# Editing an antibody Fv against a bacterial VOC domain-containing protein

The target, a bacterial VOC domain-containing protein, has the sequence MPSFSHLELNVTDLDRSIDFYLSALSPLGFVLADSERGQYARLTNGRDAVLILCPVAEAYRDRPYHRKAVGLSHLAFGVESHERVDEMIAHLAQLGIPLLGEGKISSDYRRGYCTIAFEDPDRIMIEIVHHDPHYFAVLL

The starting antibody Fv has the sequences VH: QVQLVQSGAEVKKPGASVKVSCKASGYTFTDYDIVWVRQAPGQGLEWMGDLDPDRDLVFYSENFKGRVTMTRDTSTSTVYMELSSLRSEDTAVYYCAREGPKGRALDHWGQGTLVTVSS VL: DIQMTQSPSSLSASVGDRVTITCQASQDIYKILSWYQQKPGKAPKLLIYYTDKLEDGVPSRFSGSGSGQDYTLTISSLQPEDFATYYCLQSTQHPLTFGQGTKLEIK

In silico complex, binder last:
Amino acid sequence: MPSFSHLELNVTDLDRSIDFYLSALSPLGFVLADSERGQYARLTNGRDAVLILCPVAEAYRDRPYHRKAVGLSHLAFGVESHERVDEMIAHLAQLGIPLLGEGKISSDYRRGYCTIAFEDPDRIMIEIVHHDPHYFAVLL
Amino acid sequence: QVQLVQSGAEVKKPGASVKVSCKASGYTFTDYDIVWVRQAPGQGLEWMGDLDPDRDLVFYSENFKGRVTMTRDTSTSTVYMELSSLRSEDTAVYYCAREGPKGRALDHWGQGTLVTVSS
Amino acid sequence: DIQMTQSPSSLSASVGDRVTITCQASQDIYKILSWYQQKPGKAPKLLIYYTDKLEDGVPSRFSGSGSGQDYTLTISSLQPEDFATYYCLQSTQHPLTFGQGTKLEIK
């Protein structure tokens, strides 16, 4: 069954983003798989996801990320339950990472959908989401 | 011409609420975030929060969390900031400003709305 | 939270002088810093974005520089209309934070 293999993000400060993603995503099982100083870092949950971080090229540093520009609007990580979303809320609060809006949003025509959102150090919007396994079928 | 036109001055009692409007014109309303900034008399500028009018996404300052609500009406190109449980230290000029992609700077500002909170 | 410290809090200078105002951030802000001018009773006005880019319509005597934690606004030849308070703003991350302001008085 085809799926996403990996995602690569260009970031302003590689070391800062490594620290952020390792700490913020640790409850999801992400660990540092390998890295080369100043070149890249590869994070994985050891199962089905790879996130690669690379420093932005110097010539493009005066064009910081913006979610309304051509490119990435946001990135979402799926979790297996509402309880896992609640765990992430508590985890992010301990790290001092604020949530967007009023926090947890439950929009569930089919029950079981809920989401939270926050920003990474480049203000890339990150979601943690749970939805019913039927979600993809409902979209069809 | 980009314009942000705010509602008029308000006088309120402690414990009341105030809702300030900011009407945008001269650009595509949903393309730019709106930032709310206040300035107490003789003091500097303080960020209160910002709103993405396209997605209705908000970030609030922790200093105002629980007391501030920011909303928008895309049909009138207007954003609103409501501050509840007013105190005397909330006496300030309240500005809306447009945040754009140029360095995430606040490139246009409303004229300001004076809110006076007094017994 | 990123703290922005402006220096000096106030200064006096003569027409024609070169004036510098500094902002120091408590951590790297990756050049995502802007400068504003505010005259009494008026809203702030954007002068400089992304450290050193001049906003349209702003006189070329205004310039900015810096990187990392240290940033500078320079007025190369002070004019009478430059009497105002100047603020820096970092917008690299939330919460957005302003410097406390620098009041510039003309002698």

The site is built mostly from target loops, including R61 to K68 and P98 to E102, together with helical R16 and the strand residues E119, R123 and M125. In the starting complex, acidic heavy-chain residues face target R67, K68 and R123, while the light chain reaches target T12, D13, R16 and D62. Numbering is sequential along each chain. Nothing here is measured: all structures and effects on binding are computed. Each design is compared with the parent sequence, the best found up to that point.

## Heavy-chain D31V

D31V gives a poorer predicted binder and is dropped. In CDR-H1, aspartate and valine alike only graze target K68. Removing a negative charge near this lysine may cost some attraction, although the direct contacts do not explain the result.

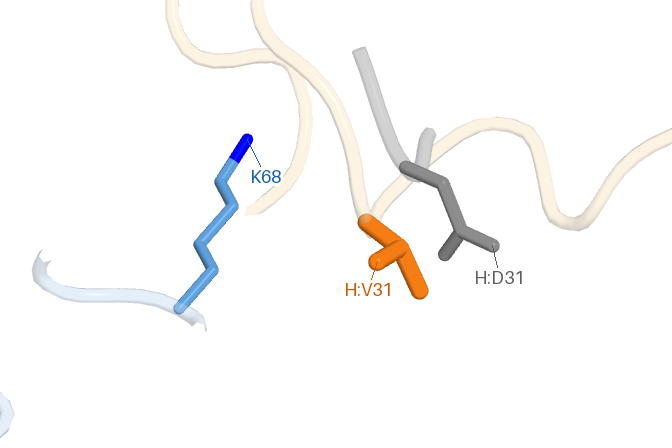
Heavy-chain D31V beside target K68, with the old side chain gray, the new one orange and target residues blue. The close-ups each come from a single predicted structure, whose polar contacts are dashed; the text goes by what most predictions agree on, which may be fewer bonds.

## Light-chain Y50M/T92S

With Y50M/T92S the Fv is more likely to bind, by the model, and the pair enters the parent sequence. In CDR-L2, tyrosine hydrogen-bonds to the backbone of target R61 and rests against D62. Methionine gives up that bond but packs on D62 and P64, suggesting that a flexible nonpolar chain suits the proline surface. Position 92 in CDR-L3 remains marginal, near target P121 and R123. Neither edit can be credited alone.

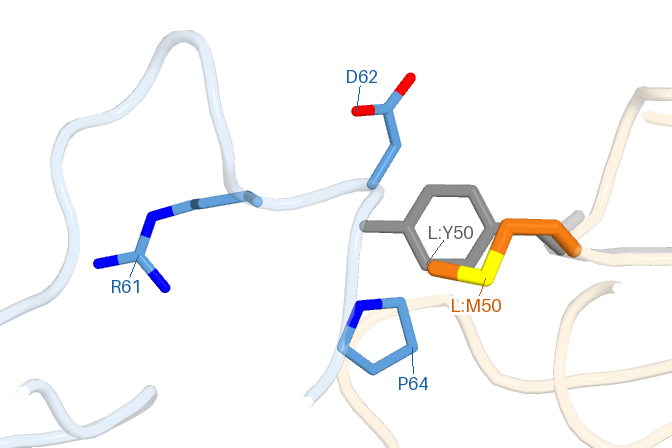
Light-chain Y50M with target R61, D62 and P64.

## Light-chain Y30L

Y30L brings a large predicted loss, so tyrosine stays. This CDR-L1 residue lies against target T12, D13 and R16 and hydrogen-bonds to D13, whereas leucine retains only the T12 contact. A purely nonpolar side chain probably serves this polar patch badly.

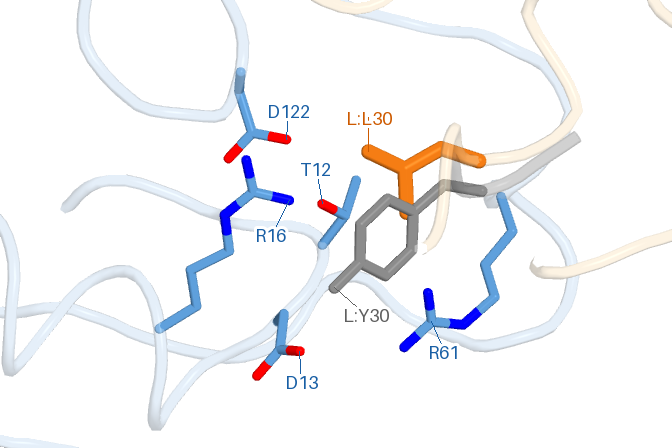
Light-chain Y30L with target T12, D13, R16, R61 and D122.

## Heavy-chain D54W

Predicted binding is essentially unchanged by D54W, which is not kept. Tryptophan, like the aspartate it replaces in CDR-H2, merely brushes target K68, so its extra bulk apparently finds nothing to fill.

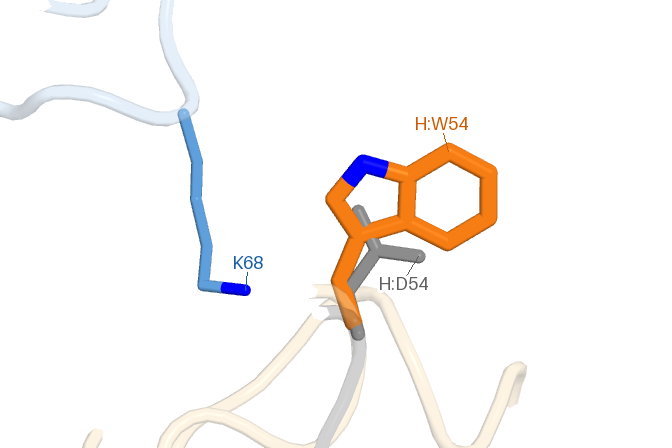
Heavy-chain D54W beside target K68.

## Heavy-chain T30P

T30P yields neither a predicted gain nor a loss, and the parent sequence stands. This CDR-H1 position hydrogen-bonds to target K68 through its own backbone, and proline preserves that bond. Elsewhere, light-chain H94 gains a hydrogen bond to target R123, without evident benefit.

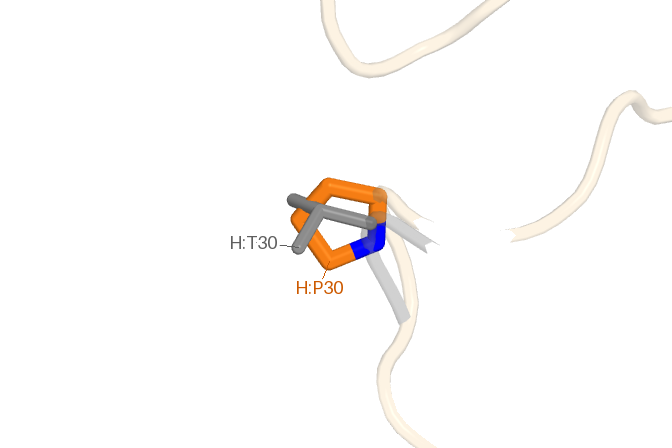
Heavy-chain T30P, with no target residue close enough to be drawn.

## Heavy-chain R104Y

R104Y makes a better predicted binder and is carried forward. The CDR-H3 arginine hydrogen-bonds to the backbone of target Y65 and packs on H66 and R123, but holds its positive charge close to that of R123. Tyrosine keeps the bond and the packing while being neutral. Relief of repulsion is the likely reason for the improvement.

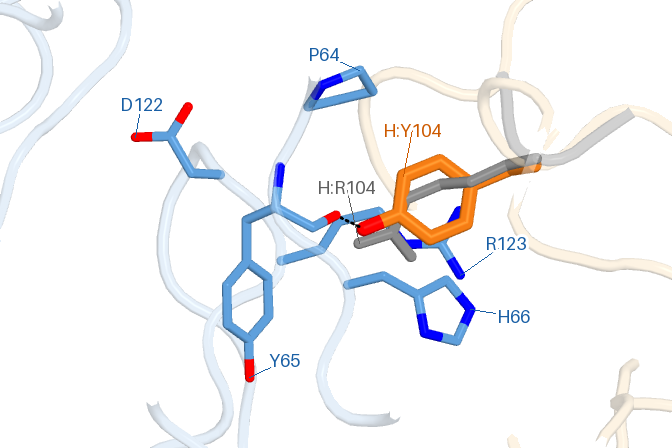
Heavy-chain R104Y with target P64, Y65, H66, D122 and R123.

## Light-chain Y30N/M50L

The Y30N/M50L design is about as likely to bind as the parent sequence, by the model, and is set aside. Asparagine loses target D13 and R16, but keeps T12 and forms a hydrogen bond to R61. Leucine at 50 retains target P64 while losing D62. The contrast with Y30L suggests that hydrogen bonding from position 30 matters more than the ring, although the accompanying edit and the changed parent sequence blur the comparison.

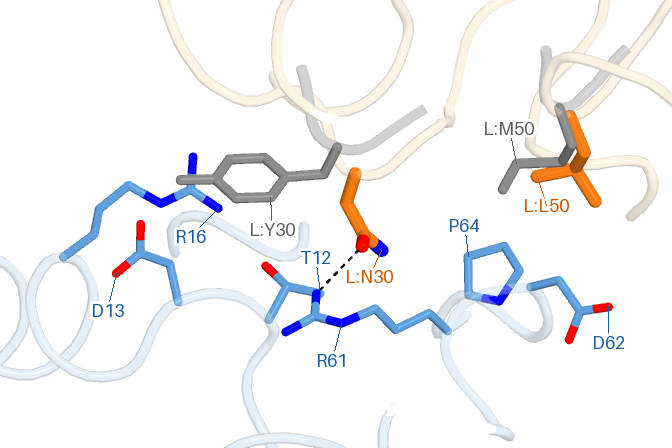
Light-chain Y30N/M50L with target T12, D13, R16, R61, D62 and P64.

## Heavy-chain F59Y/E99G/G103L

F59Y/E99G/G103L produces a far poorer predicted binder and is discarded. In the parent sequence, F59 of CDR-H2 packs on target P98, L100 and E119. In CDR-H3, E99 forms a salt bridge with target R123, and G103 skirts P64. The edited Fv cannot be placed reliably on the target, so its contacts are unknown. An added hydroxyl, a lost charge or crowding at the former glycine could each contribute.

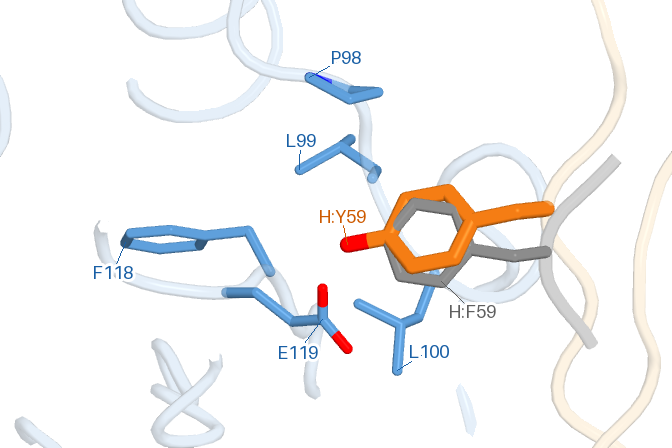
Heavy-chain F59Y with target P98, L99, L100, F118 and E119.

## Heavy-chain V58H

V58H leaves predicted binding about level and is not adopted. Valine and histidine both lie against target G101 and hydrogen-bond with it backbone to backbone, an interaction that asks little of this CDR-H2 side chain. Neighboring heavy-chain F59 picks up a contact with target L99, to no clear effect.

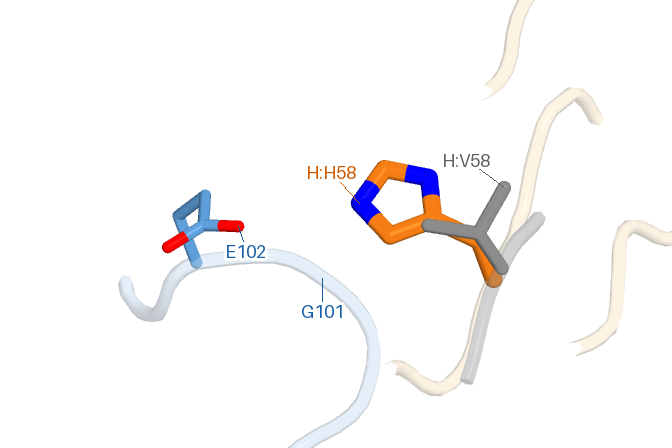
Heavy-chain V58H with target G101 and E102.

## Heavy-chain D54N/E99L

A predicted loss follows D54N/E99L, and the parent sequence is retained. Position 54 still only grazes target K68, while leucine at 99 forfeits the R123 salt bridge and finds no lasting partner. Heavy-chain T30 also loses its bond to target K68, and heavy-chain D52 its packing on R67, although heavy-chain R55 gains a hydrogen bond to H74. Since D54W is tolerated, E99L is the likelier cause, but it is not tested alone.

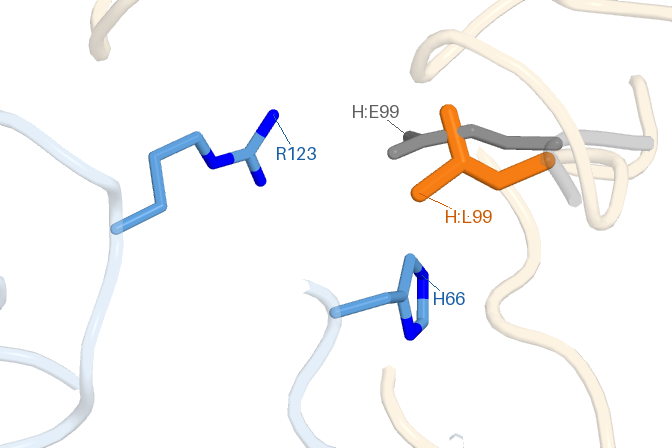
Heavy-chain E99L with target H66 and R123.

## Heavy-chain V58H/P101T and light-chain L96S

Heavy-chain V58H/P101T with light-chain L96S is a predicted gain, and the design becomes the parent sequence. Histidine keeps the interactions with target G101 and now also packs against and hydrogen-bonds to E102. The edited CDR-H3 and CDR-L3 positions remain in only faint contact with target H66 and R123, respectively.

The surrounding interface shifts as well. Heavy-chain L57 reaches target I105 and light-chain H94 bonds to R123, while heavy-chain F59 leaves E119 and heavy-chain E99 loses its salt bridge, which therefore seems dispensable here. Because V58H alone is neutral, the other edits may help by adjusting the loops, but the individual contributions are unresolved.

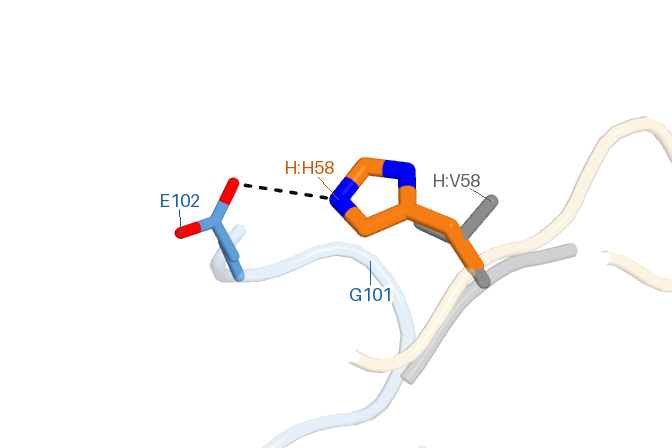
Heavy-chain V58H with target G101 and E102.

## Heavy-chain T30L/D33I

T30L/D33I is neither a better nor a poorer predicted binder, and it is not retained. Leucine preserves the backbone bond to target K68. At 33, also in CDR-H1, isoleucine trades salt bridges with target R67 and K68 for packing on K68. That packing may compensate, or heavy-chain D52 may supply enough negative charge nearby.

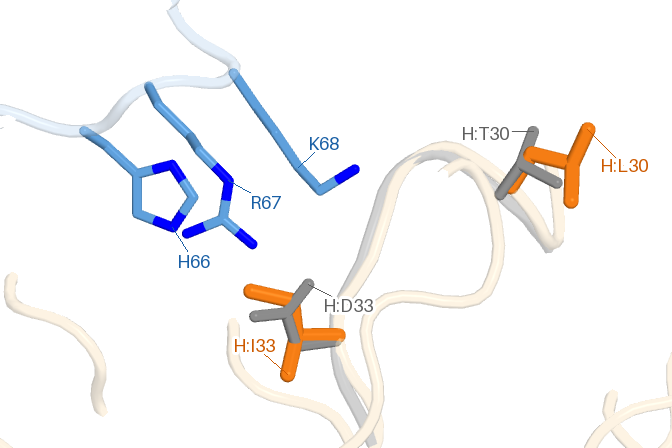
Heavy-chain T30L/D33I with target H66, R67 and K68.

## Heavy-chain T30R/P53A

By the model, T30R/P53A makes little difference to binding, and the parent sequence stays. Arginine loses the backbone bond to target K68 and only skims that residue, while alanine in CDR-H2 gives up the proline's faint contact with it. Neither interaction appears essential.

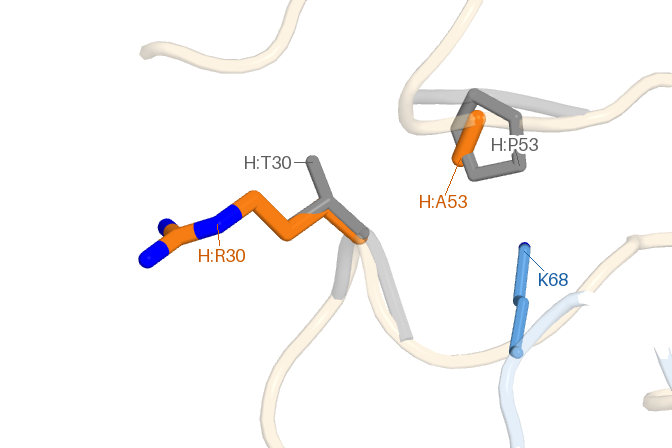
Heavy-chain T30R/P53A beside target K68.

## Heavy-chain Y104D and light-chain H94Y

With heavy-chain Y104D and light-chain H94Y, the Fv is far less likely to bind, by the model, and both edits are dropped. The original tyrosine engages target Y65, H66 and R123, and the CDR-L3 histidine hydrogen-bonds to target E119 and R123. No dependable pose emerges after the edits. Aspartate may be too short despite its complementary charge, or tyrosine too large at 94; the effects cannot be separated.

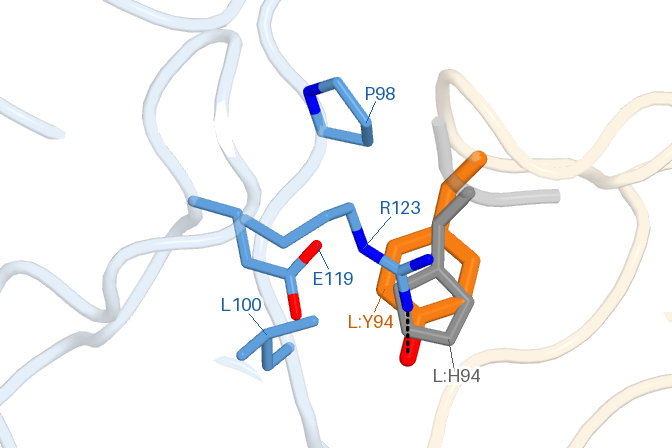
Light-chain H94Y with target P98, L100, E119 and R123.

## The final design and what the target favors

The best design carries heavy-chain V58H/P101T/R104Y and light-chain Y50M/T92S/L96S. It is a far better predicted binder than the starting Fv, with a confidently modelled interface.

Its sequences are VH: QVQLVQSGAEVKKPGASVKVSCKASGYTFTDYDIVWVRQAPGQGLEWMGDLDPDRDLHFYSENFKGRVTMTRDTSTSTVYMELSSLRSEDTAVYYCAREGTKGYALDHWGQGTLVTVSS VL: DIQMTQSPSSLSASVGDRVTITCQASQDIYKILSWYQQKPGKAPKLLIYMTDKLEDGVPSRFSGSGSGQDYTLTISSLQPEDFATYYCLQSSQHPSTFGQGTKLEIK

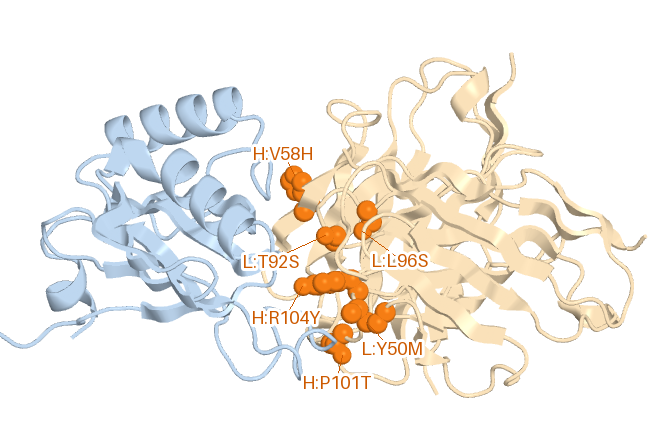
The final complex, with the target pale blue, the binder pale orange and side chains that differ from the start shown as orange spheres.

The predictions favor a neutral aromatic residue at heavy-chain 104, against target H66 and R123, and a hydrogen-bonding side chain at light-chain 30, with tyrosine covering target T12, D13 and R16. Nonpolar residues suit light-chain 50, over target P64. In the best model, heavy-chain L57 and F59 cover the hydrophobic surface of target P98, L100, I105 and M125, heavy-chain H58 engages G101 and E102, and light-chain H94 bridges E119 and R123. Acidic heavy-chain D33 and D52 face target R67 and K68, although D33 appears replaceable, and heavy-chain 30 and 54 tolerate varied side chains.

The predictions argue against positive charge at heavy-chain 104, leucine at light-chain 30 and valine at heavy-chain 31. They also advise caution in replacing heavy-chain E99 or light-chain H94, though that evidence comes only from combined edits.